Target, an RNA-binding protein from Bacillota (possibly a single domain of it): MPEEMVQTGQLVRSAAGRDKGRFYLIYDVLDEAFVRVIDGDKKGLSNPKRKNRKHLEFLPQKAENVAKSLQRGESVRDEEVLAAVKTLGLSHKDFHIEQKGG

Starting binder, an 84-residue minibinder: SYYEFAEAQIILLERSPDLQERVRAEGFSVEEALRRIREVKRRATERQIKRLVKKAVRQAEREKGPPSADDLQIAFIRVVYAAQ

Structure prediction before any mutation:
Amino acid sequence: MPEEMVQTGQLVRSAAGRDKGRFYLIYDVLDEAFVRVIDGDKKGLSNPKRKNRKHLEFLPQKAENVAKSLQRGESVRDEEVLAAVKTLGLSHKDFHIEQKGG
Amino acid sequence: SYYEFAEAQIILLERSPDLQERVRAEGFSVEEALRRIREVKRRATERQIKRLVKKAVRQAEREKGPPSADDLQIAFIRVVYAAQ
């Protein structure tokens, strides 16, 4: 049963709509259907975007420092969020990192 | 682009006290790490940076499975140091 919790700072990718393929981090969870996401650019910390979970691909990577800063109430900046999104997104998109039987 | 990846690492290292603390705990100078990453960004081709990034991802994944942004940064610093 898929009961893994959606986590603040988790990497996601839009699966639908005009922003299909864009990477975000989970900012917070609103309810069973909706979360808010940030990218440190147009959807910054002062303007997180509400997204339906069904329109997101949830990925196993996380921006832990961003998540910790948000949970602790410590300052984090949009520049850092954007850099983390770029770091995780590029590494995910271009490498097809696979568990090979070998 | 892979130049953007290198730029992101510079921004994260310059701006994140928690990352700086971890970098120092791993035995690196933050200033020296920044200098080396900037040199890679300035001198390396896109393809060379891609190869460094692939190495960093493999190292980080081997240790903990899906790596965090900080795990990737630390691994990238190690790969950059080894390339010199």

The site is a largely helical surface on the target, running from P60 toward the C-terminus. Binder helix 1 lies along the target's E79, E80, A83, T87 and L90, and helix 4 meets the target's S91 and F95. Helix 5 and the loop before it reach the target's P60, K62, E64, N65 and L88. All structures and binding effects here are computed rather than measured, and may be mistaken. Each round alters the template, which is the best design so far and initially the starting binder. Residues belong to the binder unless assigned to the target.

With L72I applied in round 1, binding is predicted to be maintained. L72, in helix 5, rests against the target's T87 and S91, whereas isoleucine, which branches closer to the backbone, touches only T87. The contact with the serine seems dispensable, and the template is unchanged.

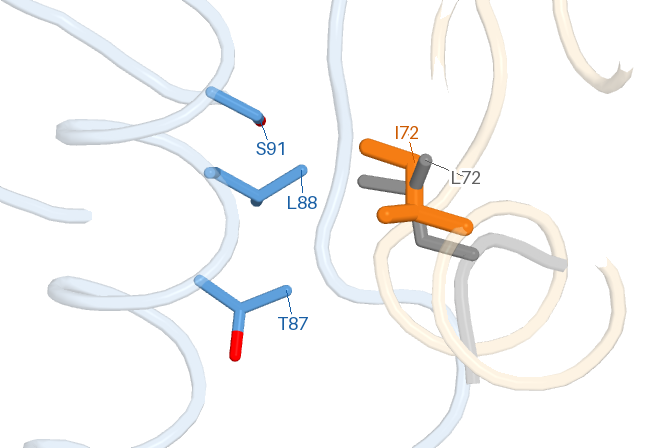
L72I beside target T87, L88 and S91, with the old side chain in gray, the new one in orange and target residues in blue. Dashes in these pictures mark polar contacts in a single prediction; the description keeps to bonds found in a majority of the models.

When it comes to K54R/V57T/Y81L, in round 2, predicted binding stays about where it was. In helix 4, R54 trades the lysine's contact with target F95 for target D94 and a salt bridge to target E98. T57 stays against target F95 and adds a hydrogen bond to target S91, while E61 also reaches F95. Position 81 has no steady target contact as either residue. The new polar contacts bring no net gain in this combination, which is not kept.

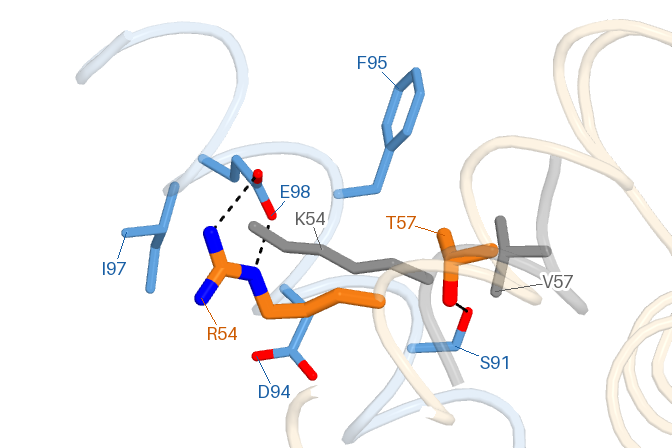
V57T and K54R with target S91, D94, F95, I97 and E98.

For this binder, L19G/E61L/L72S (round 3) is expected to hinder binding severely. No reliable binding pose emerges. In the template, L19 only grazes target N65, E61 has no steady contact, and L72 meets target T87 and S91. Glycine may destabilize helix 2 and serine removes hydrophobic bulk at the interface, but the effects cannot be separated. The template stands.

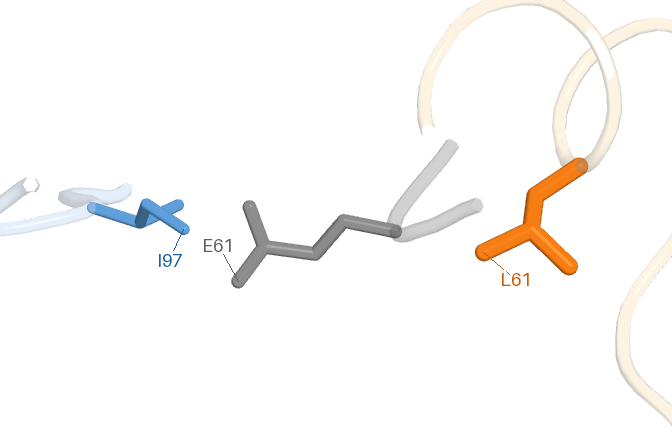
E61L near target I97, with the variant laid onto the template's pose.

With L12W applied in round 4, modelled binding is greatly reduced. L12 sits in helix 1 against target A83, and the tryptophan variant cannot be placed on the target with confidence. An alanine surface lets a partner helix come close, probably leaving too little room for an indole ring. L12 is retained.

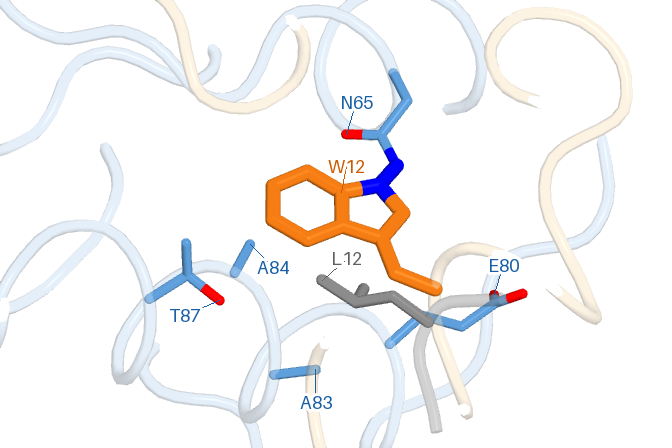
L12W among target N65, E80, A83, A84 and T87.

As for L12N, in round 5, predicted binding gets much worse. Again no dependable pose is found. Asparagine is near leucine in size but would put a polar amide against the methyl group of target A83. Together with round 4, this suggests that the position needs both moderate size and nonpolar character, and leucine stays.

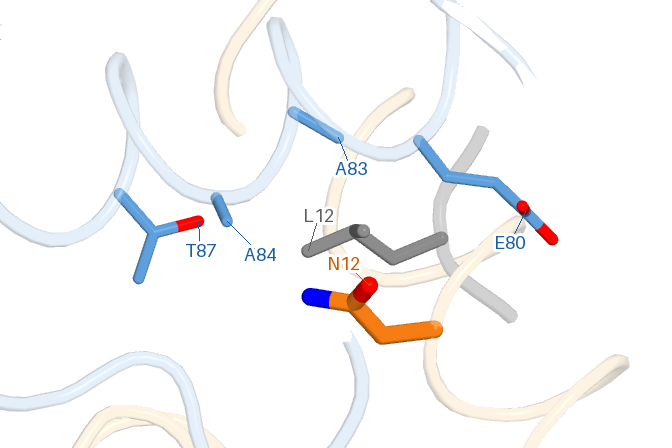
L12N with target E80, A83, A84 and T87.

In round 6, F5T/A8M/P66F hinders binding in the model. F5 spans target T87 and L90, while the smaller threonine reaches only L90. M8 extends beyond target A83 to target L82 and K86, and F66 keeps the proline's contact with target P60. Nearby, I11 leaves target A83, Y2 moves from target L90 to I97, and V53 and V57 pick up L90. Helix 1 may be seated less well, although no single substitution can be blamed. The set is dropped.

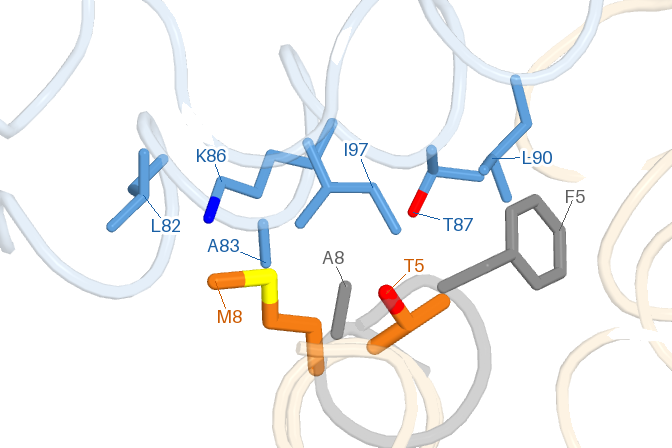
A8M and F5T with target L82, A83, K86, T87, L90 and I97.

With K54R/V57T/L72I applied in round 7, binding is predicted to be enhanced. R54 again leaves target F95 for target D94 and a salt bridge with target E98, and E61 moves against F95. T57 keeps the valine's contacts with target S91 and F95, and I72 touches only target T87. Arginine suits this acidic stretch, yet the same helix 4 pair was neutral alongside Y81L, as was L72I alone. The gain therefore belongs to the combination, which becomes the template.

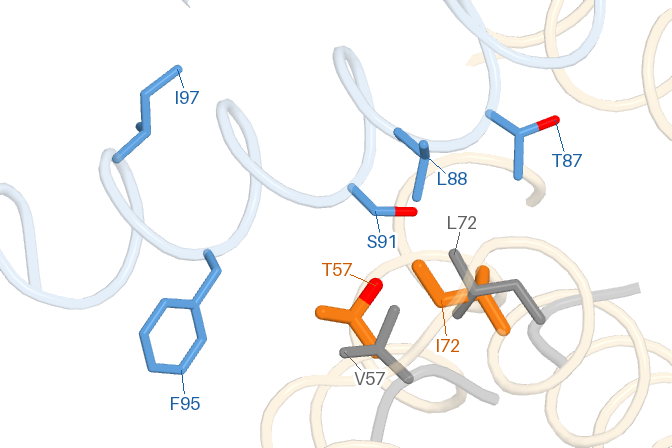
L72I and V57T with target T87, L88, S91, F95 and I97.

Turning to A69Y, in round 8, computed binding gets far worse. A69, at the start of helix 5, touches target L88 and forms a backbone-to-backbone hydrogen bond with target K62. The tyrosine variant has no trustworthy pose. Such a bond requires the main chains to approach closely, which a larger side chain probably prevents. Alanine is kept.

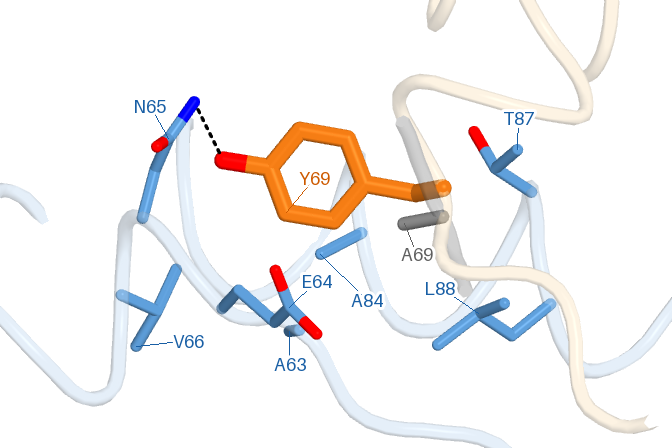
A69Y surrounded by target A63, E64, N65, V66, A84, T87 and L88.

For this binder, Q73A (round 9) is predicted to help binding. Neither residue at this helix 5 position contacts the target steadily. Elsewhere, Y2 loses its hydrogen bond and packing with target D94, and T57 leaves target F95, so the contacts do not account for the gain. Alanine's strong helix propensity may play a part. Q73A joins the template.

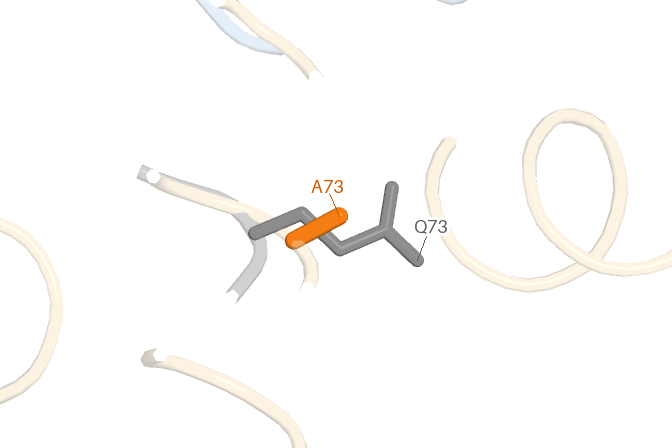
Q73A, with no target residue close enough to be drawn.

With F5Y/L12F/D18N applied in round 10, predicted binding is sharply reduced. Y5 keeps the contacts with target T87 and L90, and F12 spreads from target A83 onto A84 and T87. N18, in helix 2, gives up the aspartate's salt bridge to target K68 and only brushes target N65. E4 loses target K86, although R54 and T57 gain contacts. Crowding at position 12 would agree with round 4, but the lost charge or added hydroxyl could also matter. None is adopted.

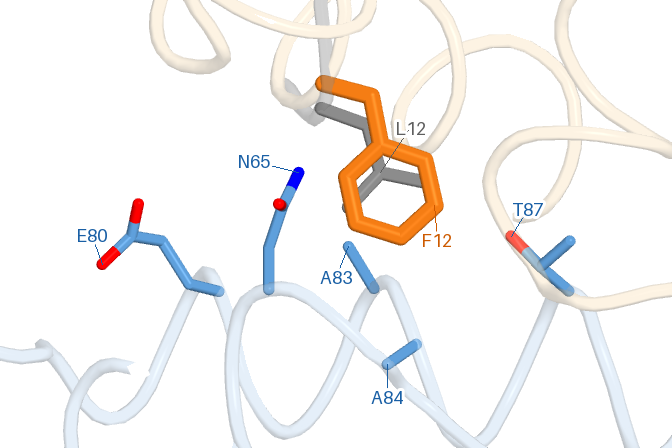
L12F with target N65, E80, A83, A84 and T87.

When it comes to E4D, in round 11, modelled binding stays much as it was. E4, in helix 1, lies against target K86, and the shorter aspartate keeps that contact while forming a salt bridge. Either acid appears to suit the lysine, and the template keeps E4.

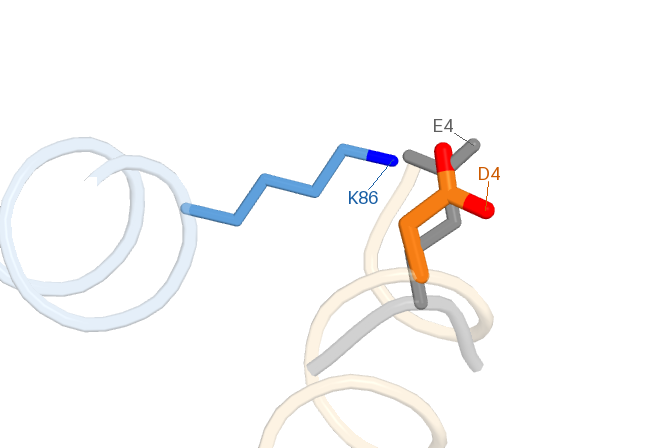
E4D beside target K86.

In round 12, V53Y is expected to hinder binding. V53, in helix 4, touches target S91. Tyrosine adds contact with target L90 and a hydrogen bond to the S91 backbone, but T57 loses its own contact with that serine. The ring may displace its neighbor at a cost exceeding what it adds, and valine is retained.

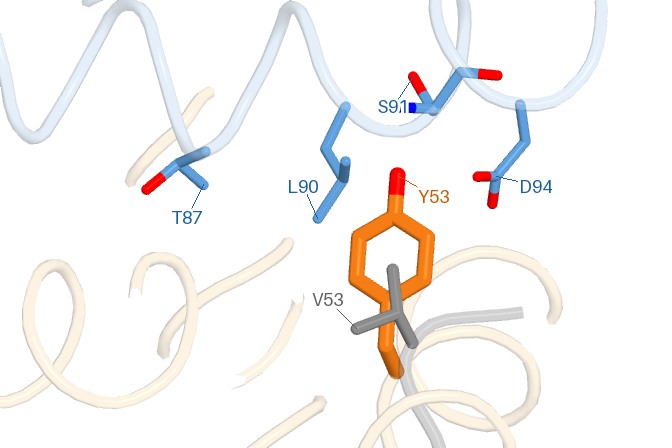
V53Y with target T87, L90, S91 and D94.

With S1V applied in round 13, computed binding is reduced. The N-terminal serine hardly reaches target L90, whereas valine settles against it, and Y2 and R54 gain contacts with target D94. Across the interface, however, A69 loses its backbone hydrogen bond to target K62. A tighter fit at one end may pull the other out of register. S1 stays.

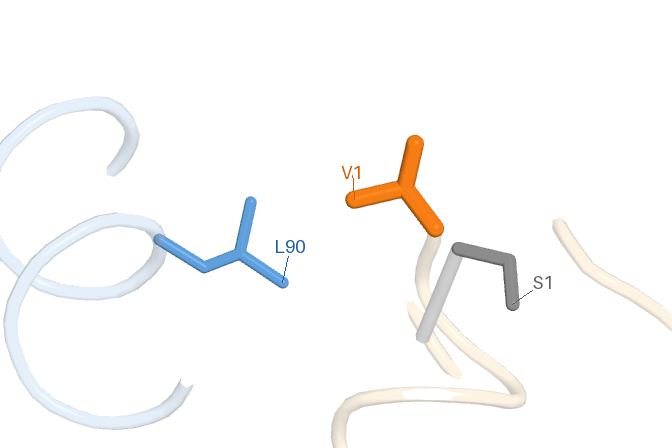
S1V next to target L90.

As for Y2N, in round 14, predicted binding stays about level. The tyrosine lies against target L90, while asparagine makes only a glancing contact with target F95. The ring at the tip of helix 1 seems to contribute little, perhaps because F5 also covers L90. The template is unchanged.

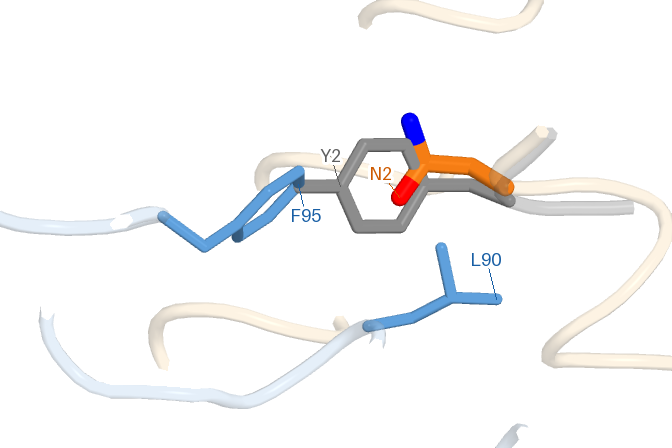
Y2N with target L90 and F95.

For this binder, E4Q/Q9T/P66F (round 15) is predicted to hinder binding strongly. Q4 still touches target K86 but carries no charge, and T9, probably too short, loses the glutamine's hydrogen bond to target T87. F66 remains against target P60, while the backbone bond from A69 to target K62 disappears. P66F also featured in round 6, so proline may help shape this loop, though it is never tested alone. The set is discarded.

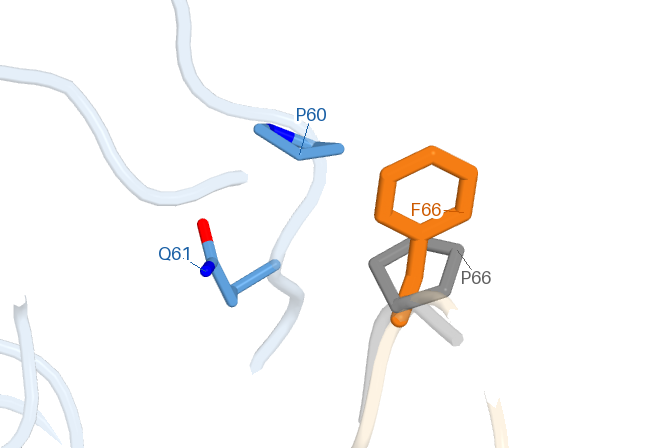
P66F with target P60 and Q61.

With S29D applied in round 16, binding is predicted to be greatly enhanced. Position 29 lies in a loop and has no steady target contact before or after. Elsewhere, R54 gains contacts with target D94 and I97, and T57 forms a hydrogen bond to target S91. The effect appears indirect: aspartate can cap the start of a helix, and may steady the fold that presents helix 4. S29D enters the template.

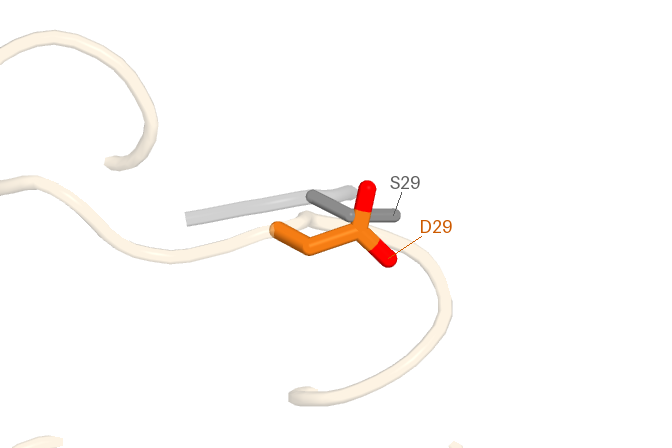
S29D, with no target residue near enough to be shown.

Turning to R15N/E61R/A69V, in round 17, modelled binding gets much worse. N15 keeps target E80 but loses the salt bridge to target E79, along with the like-charge approach to target R77. R61 lacks the glutamate's contact with target F95. V69 adds target A84 and T87 to A63 and L88, but forfeits the backbone bond to target K62, consistent with a need for a small residue there. E4 and R54 also lose contacts, while P66 and D70 gain some. The cause cannot be isolated, and the template stands.

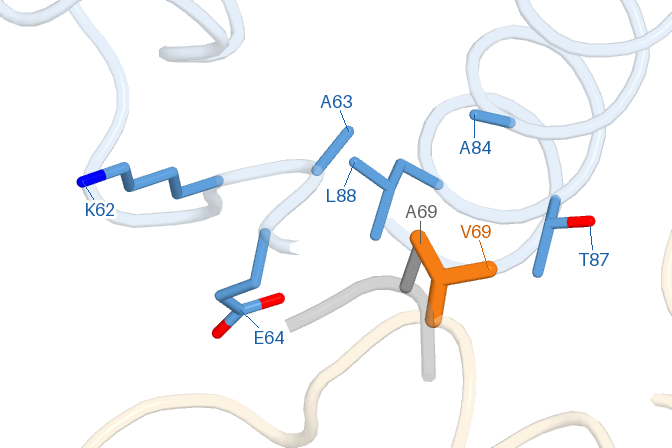
A69V with target K62, A63, E64, A84, T87 and L88.

In round 18, F5M/D18Q/R54H hinders computed binding severely. M5 preserves the contacts with target T87 and L90, and Q18 shifts from the fringe of target K68 and R72 onto target N65. H54 touches target E98 and hydrogen-bonds to target D94, but lacks the arginine's salt bridge with D94 and its contact with target I97. New hydrogen bonds from Y2, S16 and D70 accompany lost contacts at R15, T57 and R58. Losing the charge at 54 or the ring at 5 could each contribute. None is carried forward.

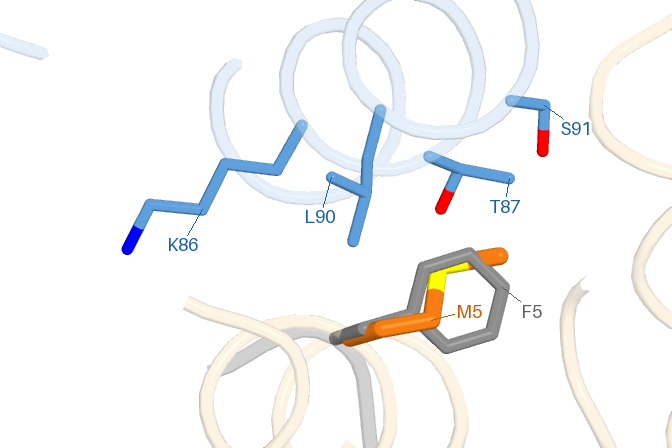
F5M with target K86, T87, L90 and S91.

With R58N applied in round 19, predicted binding is reduced. R58, in helix 4, lies against target I97, and asparagine makes no steady contact. T57 also loses target D94 and its hydrogen bond to target S91, while I72 slips from target F95 to S91. The long arginine chain probably helps anchor this end of the interface, and it is retained.

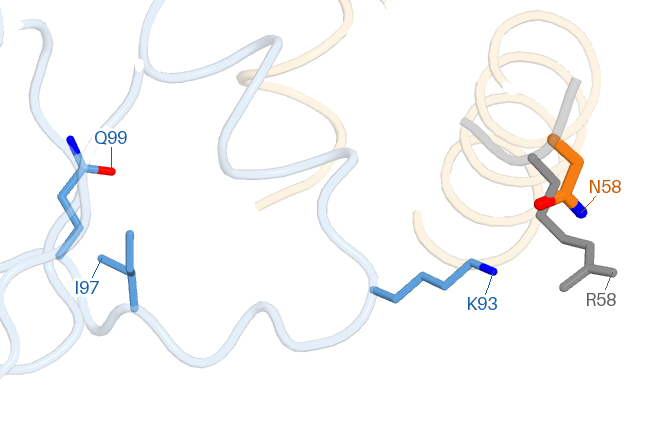
R58N with target K93, I97 and Q99.

The best design overall is the round 16 template, S29D/K54R/V57T/L72I/Q73A. It is predicted to bind far better than the starting binder, with a confidently modelled interface.

Final binder: SYYEFAEAQIILLERSPDLQERVRAEGFDVEEALRRIREVKRRATERQIKRLVRKATRQAEREKGPPSADDIAIAFIRVVYAAQ

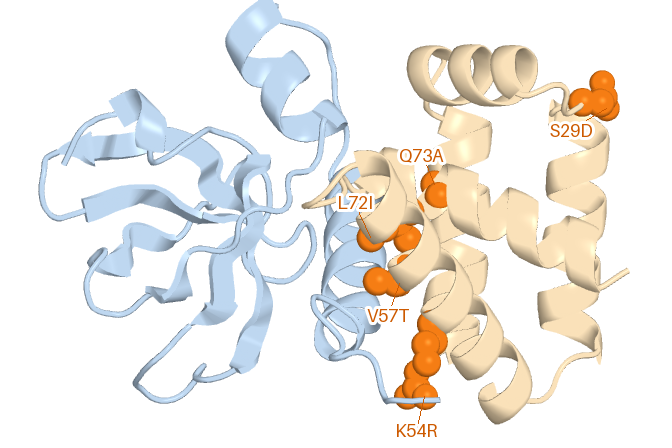
The final complex, with the target in pale blue, the binder in pale orange and the side chains that differ from the start as orange spheres.

The predictions favor a close fit of helix 1 along the target's A83, T87 and L90. Position 12 wants a medium-sized aliphatic residue such as leucine, and neither a bulky ring nor a polar amide. F5, A8 and Q9 line the same face, flanked by an acid at 4 for target K86 and R15 for target E79, although support for these comes mostly from combined substitutions. Position 69 is best left as alanine, with its backbone bond to target K62 intact, and position 72 accepts leucine or isoleucine against target T87.

On helix 4, the predictions favor long basic side chains at 54 and 58 facing the target's D94 and I97, threonine at 57 by target S91, and compact valine at 53. Position 2 tolerates the loss of its ring. Enlarging residues merely to add contacts is disfavored, as positions 1, 53 and 69 illustrate. Residues away from the target also deserve attention, since alanine at 73 and aspartate at 29 each improve predicted binding without a steady contact of their own.